# Antibody substitutions at an acylphosphatase interface

Our target is acylphosphatase from Gammaproteobacteria.

Target sequence: MAAIIKKAIVKGRVQGVFYRASTREKALSLELCGYAKNLSDGSVEVLAQGEGDKVEELMQWLWTGSPASDVSAVTLLETVEEPGFTSFTTA

Starting antibody Fv, numbered sequentially along each chain: VH: EVQLVQSGAEVKKPGESLKISCKGSGYITENPFFGWVRQMPGKGLEWMGLIYLNKSYIEYSPSFQGQVTISADKSITTAYLQWSSLKASDTAMYYCARITFAMGNALSSWGQGTLVTVSS VL: DIVMTQTPLSSPVTLGQPASISCRSSQSLDEPDVVKRLSWLQQRPGQPPRLLIYEVSNRFSGVPDRFSGSGAGTDFTLKISRVEAEDVGVYYCMQTHQLPYTFGGGTKVEIK

Folding the sequences together gives this model.
């Protein structure tokens, strides 16, 4: 499978509930790079770079999230990001 | 590579119950979204609904709400489509498909289909 | 529900010539910054459907480059640049923009 990059916005009760930390744990277990970032509107932006099936697994997992989270939507965004991420970070 | 293997063809009488299955393999994760699609003889494709195995979330197309039951067994990565009382008009080919979120929810993998024939 | 209307219903094509299939949605599939969730499926005789194109114009793995997709808003097109015998079958557009997902009525491509 070729390496890909995908970006999504996660809405719901997803800030202050360890969502980003849980996303990082999941992403690292899948050998993915990218980030999970809190946005000012209460959503979380997630970007994942890696093997296609692993990226898909993370993207589907975003609907689950951390135990304390309550995800109401996951929306795939268009992205022009180029490969270059070397870790998975939180912001 | 994801493969979807459906249960075999069924010949039934009106009023009988039926549960058909779709098992995913080659996919190493806990999930996916599975969709069910009906194709009546000589007709096009009809969306029946989907299930997200991780949260047991189920959506039914309005035309199928209350007509079938979609369910799953996450431990064996299997989705089910079930009728409590079949009608002759349920005669059709039934496909399951994997919904790939990172492809805009496209139906990226399809089962081979289960032919259900309901006749007296 | 979003209604997907395909034209033509049947497209007899001389081998090696192009084919073009139109799909129109009853409402726009555009949403700012969001991927356009329109796909194309092929169903060869006696086979299950298979994915050809996702997100309007992206070819799925293993799909020959003679297949291309385009469009925006309510108007979408699938093109086959040079039809081959293996391309015989029924083609469907599908929107996954909103639930319930819906298919076009299908376009039969056949060699004349």
């Amino acid at each position: 499978m070729a390496a890909i990059i995908k970006k999504a916005i996660v809405k719901g009760r997803v800030q202050g509930v360890f969502y980003r930390a849980s996303t990082r744990e999941k992403a690292l277990s899948l050998e993915l790079c990218g980030y999970a970032k809190n946005l000012s509107d209460g959503s979380v932006e997630v970007l994942a770079q890696g093997e296609g099936d692993k990226v898909e697994e993370l993207m589907q997992w975003l609907w689950t999230g951390s135990p304390a989270s309550d995800v109401s939507a996951v929306t795939l965004l268009e992205t022009v990001e180029e490969p270059g991420f070397t870790s998975f970070t939180t912001a | 590579e994801v493969q979807l293997v459906q249960s075999g063809a069924e010949v039934k009488k009106p009023g009988e119950s039926l549960k058909i299955s779709c098992k995913g393999s080659g996919y190493i994760t806990e999930n996916p979204f599975f969709g069910w699609v009906r194709q009546m003889p000589g007709k096009g494709l009809e969306w029946m609904g989907l299930i997200y195995l991780n949260k047991s979330y189920i959506e039914y197309s309005p035309s199928f709400q209350g007509q079938v039951t979609i369910s799953a067994d996450k431990s064996i990565t299997t989705a089910y489509l079930q009728w409590s009382s079949l009608k002759a008009s349920d005669t059709a080919m039934y496909y399951c498909a994997r919904i790939t979120f990172a492809m805009g929810n496209a139906l990226s993998s399809w089962g081979q289909g289960t032919l259900v024939t309901v006749s007296s | 529900d979003i209604v997907m209307t395909q034209t033509p219903l049947s497209s007899p094509v001389t081998l090696g010539q192009p084919a073009s299939i139109s799909c129109r949605s009853s409402q726009s599939l555009d949403e700012p910054d969001v991927v356009k969730r329109l796909s194309w499926l092929q169903q060869r005789p006696g086979q299950p459907p298979r994915l050809l194109i996702y997100e309007v114009s992206n070819r799925f793995s293993g799909v020959p480059d003679r297949f291309s997709g385009s469009g925006a808003g309510t108007d979408f097109t699938l093109k086959i640049s040079r039809v081959e015998a293996e391309d015989v079958g029924v083609y469907y557009c599908m929107q996954t923009h909103q639930l319930p997902y819906t298919f076009g009525g299908g376009t039969k491509v056949e060699i004349k």

All the structures and effects on binding we discuss are computed by a structure prediction model, not measured in a laboratory.

## Aromatic residues in CDR-H3 and CDR-H1

We begin with heavy-chain Phe101Leu, and predicted binding is greatly improved. In CDR-H3, the phenylalanine lies against target Met59, Val74, Thr75 and Leu76. Leucine keeps the backbone hydrogen bond to target Glu56 but settles against Met59 and Gln60 on the helix, while light-chain Val35 gains contact with target Leu77. A smaller, branched hydrophobic side chain seems to fit here better than a ring. This mutant becomes our working design.

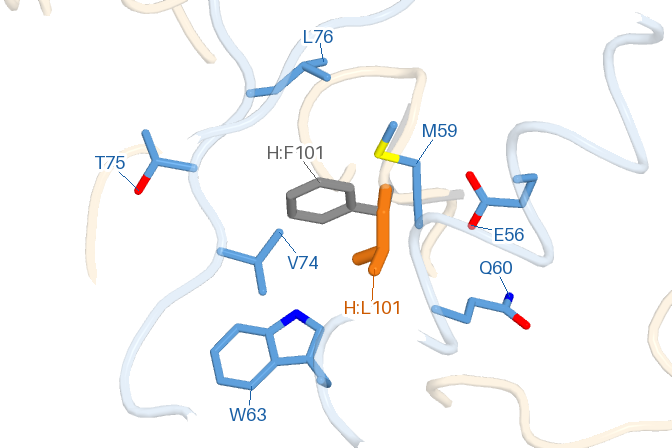
Heavy-chain Phe101Leu, with the old side chain in gray, the new one in orange, and target residues including Glu56, Met59, Gln60 and Leu76 in blue. The close-ups each come from a single predicted structure, whose polar contacts are dashed; the description keeps to bonds found in a majority of the models.

With heavy-chain Phe33Gly, predicted binding is reduced. This CDR-H1 ring rests on target Gln60 and Trp63, whereas glycine makes no lasting contact. Heavy-chain Tyr52 also loses its packing against Trp63. New polar contacts, including a salt bridge from heavy-chain Arg98 to target Asp53, apparently cannot make up for uncovering the tryptophan. We keep the phenylalanine.

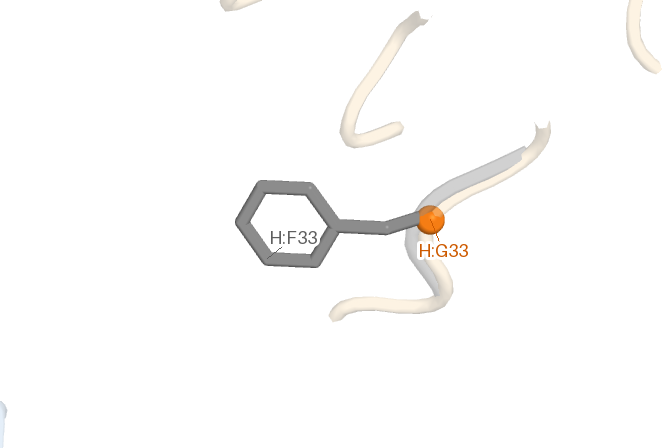
Heavy-chain Phe33Gly, with the old binder laid onto the new pose.

## CDR-L1 and the tip of CDR-H3

Light-chain Lys36Arg leaves predicted binding essentially unchanged. Either positive side chain could in principle pair with target Glu78, but each only grazes it. A salt bridge appears elsewhere, between heavy-chain Glu30 and target Lys26, without evident benefit, and the lysine stays.

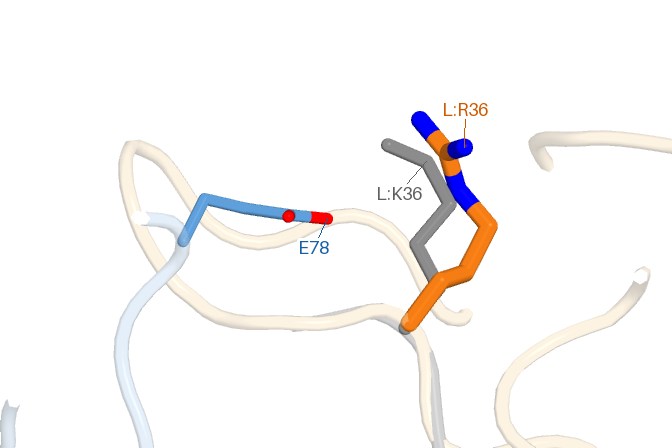
Light-chain Lys36Arg beside target Glu78.

Now take heavy-chain Ala102Thr, where predicted binding is improved. Alanine already hydrogen-bonds through its backbone to target Lys6 and Glu56, and leans on Lys6. Threonine preserves this, adds a side-chain hydrogen bond to Glu56, and extends the packing to target Val55, Glu56, Met59 and Leu76. Its hydroxyl and methyl groups plausibly suit a site that is part polar and part hydrophobic. We carry it into the working design.

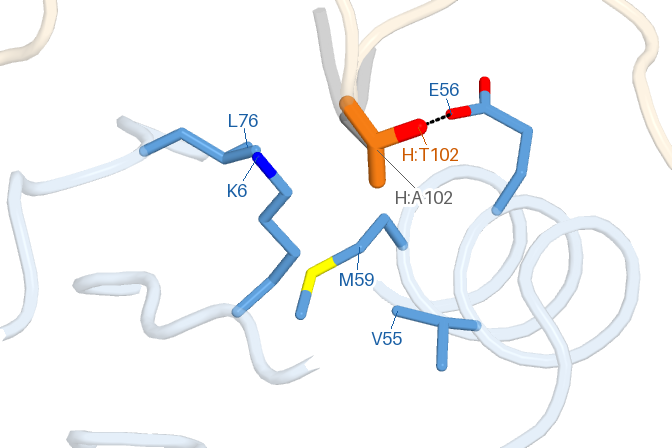
Heavy-chain Ala102Thr among target Lys6, Val55, Glu56, Met59 and Leu76.

## The heavy-chain loops along the target helix

The next mutant is heavy-chain Asn31Tyr+Pro32Ser, and its predicted binding is improved. Both original residues only brush target Gln60. The serine does likewise, but the tyrosine spreads across target Gln60, Trp61 and Thr64. A close approach of like charges, heavy-chain Glu30 and target Glu57, disappears, as does a backbone hydrogen bond from heavy-chain Ile99 to target Gln60. The aromatic packing is an attractive explanation, although we cannot separate the two substitutions. Both join the working design.

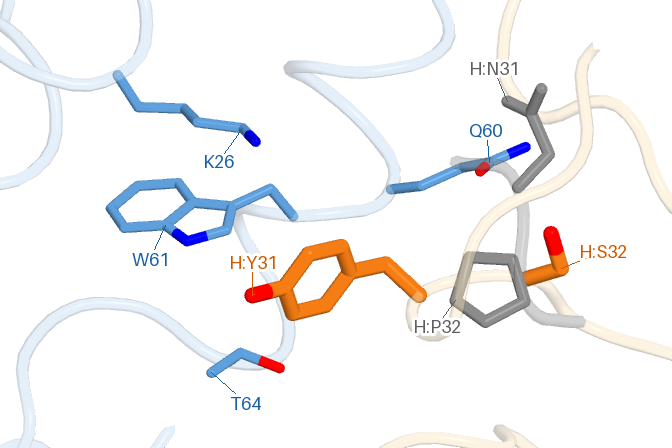
Heavy-chain Asn31Tyr+Pro32Ser near target Lys26, Gln60, Trp61 and Thr64, with the old binder laid onto the new pose.

In CDR-H2, heavy-chain Tyr52Gln leaves predicted binding about the same. Tyrosine packs against target Trp63 and hydrogen-bonds to Thr64 and the Gln60 backbone. Glutamine retains only the bond to Gln60. Meanwhile, heavy-chain Tyr27 picks up contacts with target Lys54 and Glu57, which may offset the loss. We stay with tyrosine.

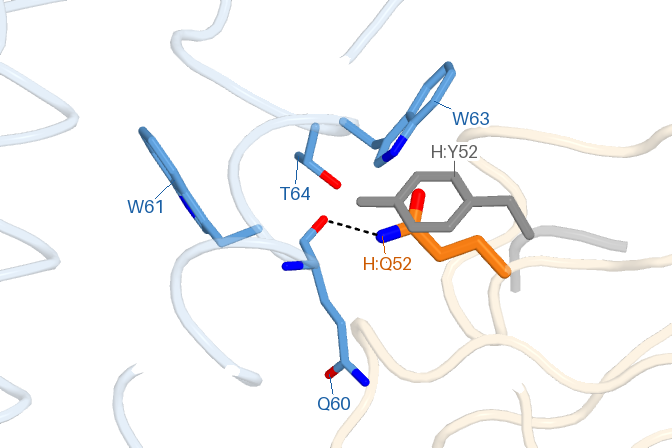
Heavy-chain Tyr52Gln with target Gln60, Trp61, Trp63 and Thr64.

For heavy-chain Thr100Asn, predicted binding is reduced. Locally this looks like a gain, since threonine simply rests against target Glu56 and asparagine adds a hydrogen bond to it. Heavy-chain Arg98 even forms a salt bridge with the same glutamate. But heavy-chain Leu101 and Thr102 lose their hydrogen bonds to it, which suggests that the original arrangement is worth more than its replacement. Threonine stays.

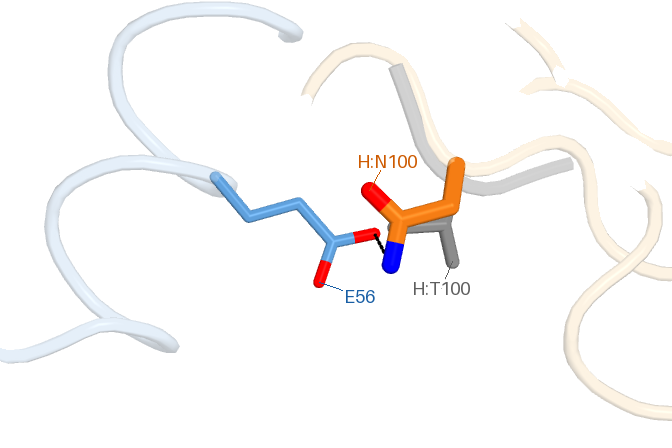
Heavy-chain Thr100Asn beside target Glu56.

## The target strand and the flanks of the helix

When we combine heavy-chain Tyr27His + light-chain Val35Met, predicted binding is effectively unchanged. Histidine sits against target Asp53 just as tyrosine does. Methionine keeps valine's packing and backbone hydrogen bond with target Leu76, while trading contacts with Leu77 and Glu78 for Lys6. The preserved backbone pairing may be why the exchange is tolerated. Neither substitution is carried forward.

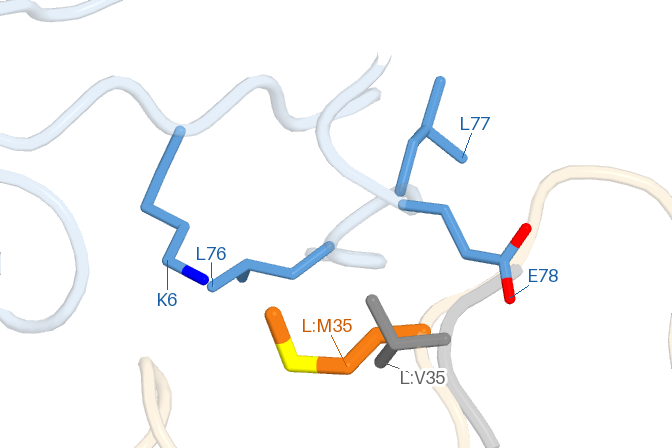
Light-chain Val35Met with target Lys6, Leu76, Leu77 and Glu78.

Heavy-chain Tyr52Gln+Arg98Asn also leaves predicted binding much as it was. Glutamine again gives up the packing on target Trp63, though here it hydrogen-bonds to Thr64 as well as the Gln60 backbone. The arginine only skims target Glu56 and Gln60, so probably little is lost when asparagine fails to reach them. The working design stands.

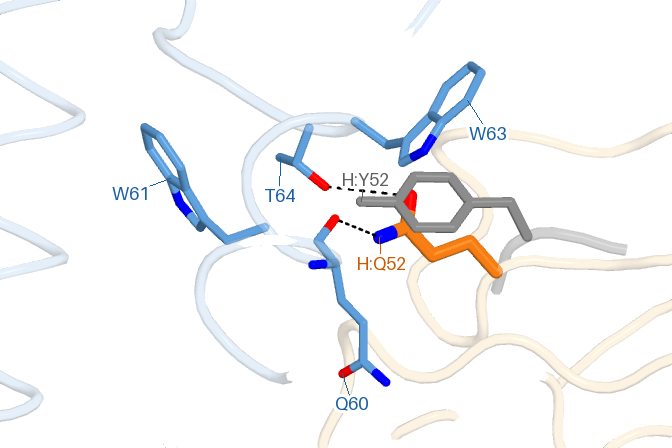
Heavy-chain Tyr52Gln in the double mutant, with target Gln60, Trp61, Trp63 and Thr64.

With heavy-chain Asn54His, we see no real change in predicted binding. Asparagine both touches target Thr64 and hydrogen-bonds to it, while histidine keeps only the packing. That bond seems to contribute little, as often happens when water can satisfy the same groups. We retain asparagine.

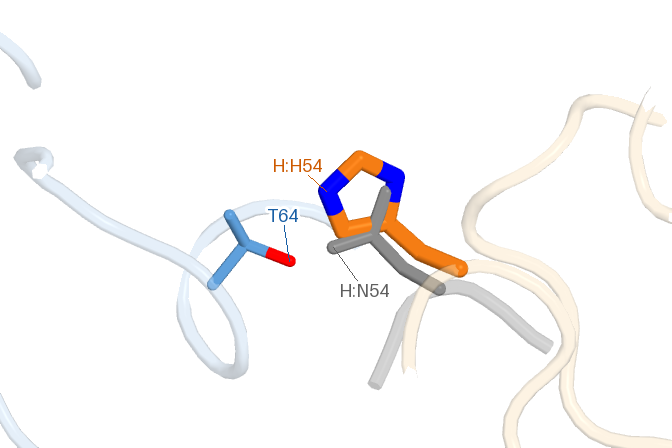
Heavy-chain Asn54His beside target Thr64.

## CDR-H3 and its neighbouring loops

Heavy-chain Leu101Ile leaves predicted binding practically unchanged. Both isomers pack against target Met59 and Gln60 and make the backbone hydrogen bond to Glu56, so the position of the branch appears unimportant. New backbone hydrogen bonds from heavy-chain Phe33 and Ile99 to target Gln60 bring no clear advantage, and leucine remains.

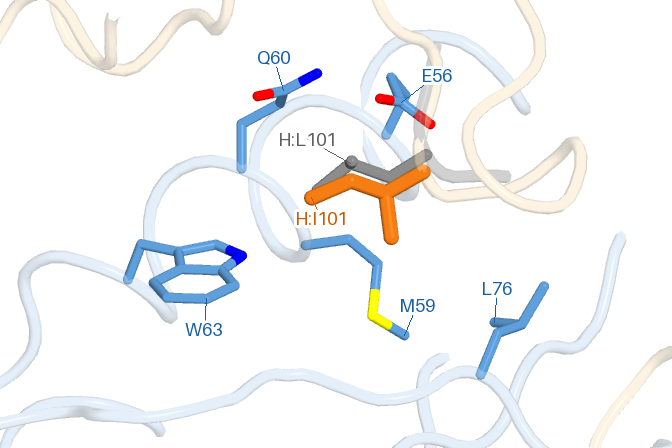
Heavy-chain Leu101Ile among target Glu56, Met59, Gln60, Trp63 and Leu76.

In the mutant heavy-chain Tyr52Asn+Thr102Glu, predicted binding is reduced. The short asparagine loses tyrosine's hydrogen bonds and its packing on target Trp63, and hardly reaches Thr64. The glutamate forms a salt bridge with target Lys6, but it gives up threonine's contact with Met59 and replaces the side-chain hydrogen bond to Glu56 with a nearby like charge. Either substitution could be responsible, and we take neither.

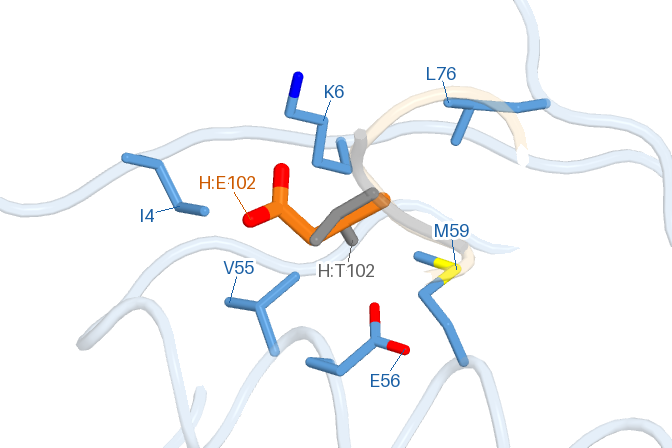
Heavy-chain Thr102Glu in the double mutant, with target residues including Lys6, Glu56, Met59 and Leu76.

After light-chain Lys36Leu, predicted binding is about the same. Leucine, like lysine, has only a glancing contact with target Glu78. Together with the arginine mutant, this suggests that charge matters little at this position. We leave the lysine in place.

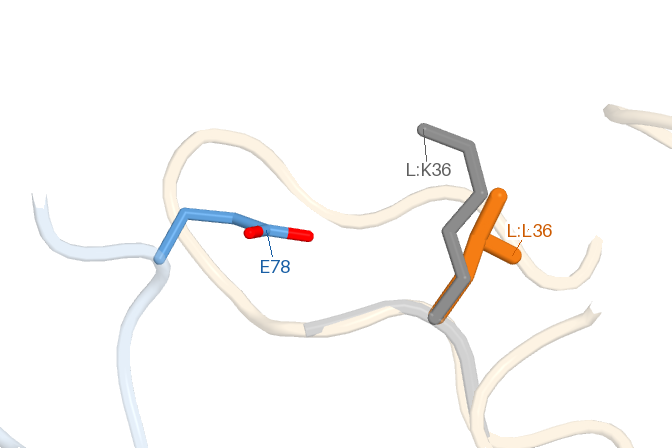
Light-chain Lys36Leu beside target Glu78.

Heavy-chain Asn54Gly makes no appreciable difference to predicted binding. Removing the side chain takes away the hydrogen bond and most of the contact with target Thr64, while heavy-chain Lys55 gains a hydrogen bond to the backbone of target Ser69. That may compensate, or the asparagine may simply be dispensable, as the histidine mutant also suggests. The working design stays as it is.

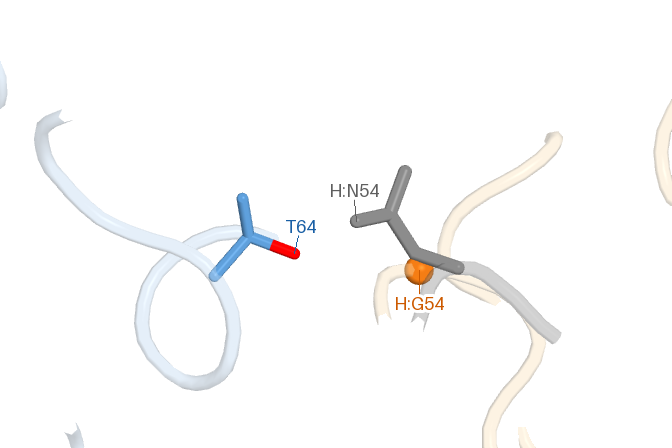
Heavy-chain Asn54Gly beside target Thr64.

Now consider heavy-chain Thr102Glu on its own: predicted binding is greatly reduced. Threonine's backbone and side-chain hydrogen bonds to target Glu56 vanish, along with its packing on Met59, and the new carboxylate sits close to that of Glu56. Repulsion is a likely cause. In the double mutant, glutamate keeps the backbone bond and pairs with target Lys6, which may explain the milder loss there. We keep threonine.

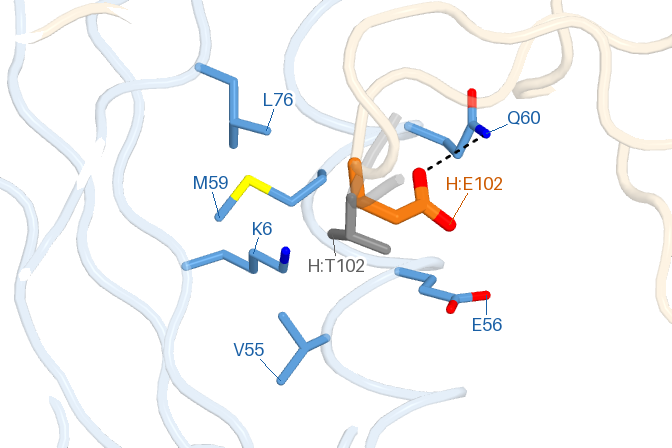
Heavy-chain Thr102Glu alone, among target Lys6, Val55, Glu56, Met59, Gln60 and Leu76.

With heavy-chain Tyr31Phe+Arg98Leu, predicted binding is essentially unchanged. Phenylalanine covers target Gln60, Trp61 and Thr64 as tyrosine does, so the hydroxyl seems unnecessary. Leucine loses arginine's faint contacts with target Glu56 and Gln60. We do not adopt this pair.

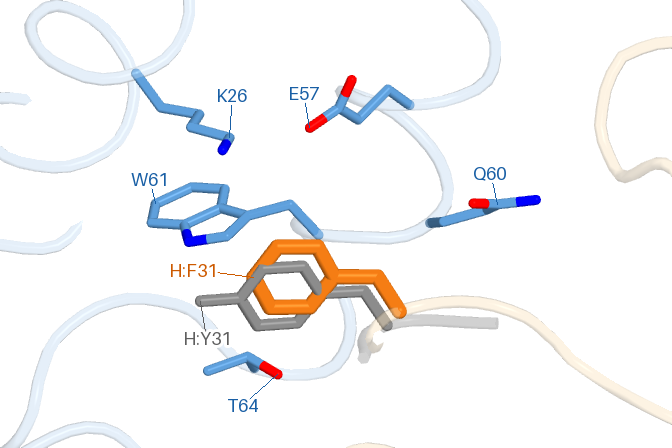
Heavy-chain Tyr31Phe with target Lys26, Glu57, Gln60, Trp61 and Thr64.

## The interface as a whole

The best design in the series carries heavy-chain Asn31Tyr+Pro32Ser+Phe101Leu+Ala102Thr. Its predicted binding is greatly improved over the start, and its interface is modelled with confidence.

Final sequence: VH: EVQLVQSGAEVKKPGESLKISCKGSGYITEYSFFGWVRQMPGKGLEWMGLIYLNKSYIEYSPSFQGQVTISADKSITTAYLQWSSLKASDTAMYYCARITLTMGNALSSWGQGTLVTVSS VL: DIVMTQTPLSSPVTLGQPASISCRSSQSLDEPDVVKRLSWLQQRPGQPPRLLIYEVSNRFSGVPDRFSGSGAGTDFTLKISRVEAEDVGVYYCMQTHQLPYTFGGGTKVEIK

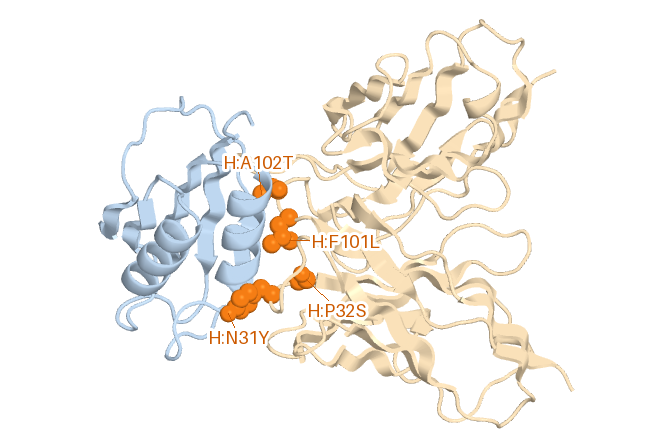
The final complex, with the target in pale blue, the binder in pale orange and the side chains that differ from the start as orange spheres.

So what does this target want from a binder? The clearest preferences lie in CDR-H3. The predictions favor leucine or isoleucine over phenylalanine at heavy-chain position 101, against target Met59 and Gln60. They favor threonine at heavy-chain positions 100 and 102, with the loop's hydrogen bonds to target Glu56 and Lys6 intact.

Along the helix, they favor aromatic rings: heavy-chain Phe33 on target Trp63, and tyrosine or phenylalanine at heavy-chain position 31, tested only alongside Ser32, over target Gln60, Trp61 and Thr64. Light-chain Asp33 and Val35 pair backbone to backbone with target Glu78 and Leu76, although no mutant tests the loss of those bonds. There is more freedom at heavy-chain positions 54 and 98 and light-chain position 36, and heavy-chain position 52 accepts glutamine as well as tyrosine.

The predictions argue against stripping the ring from heavy-chain position 33, placing a negative charge beside target Glu56, or gaining a new bond to that glutamate at the expense of those CDR-H3 already makes.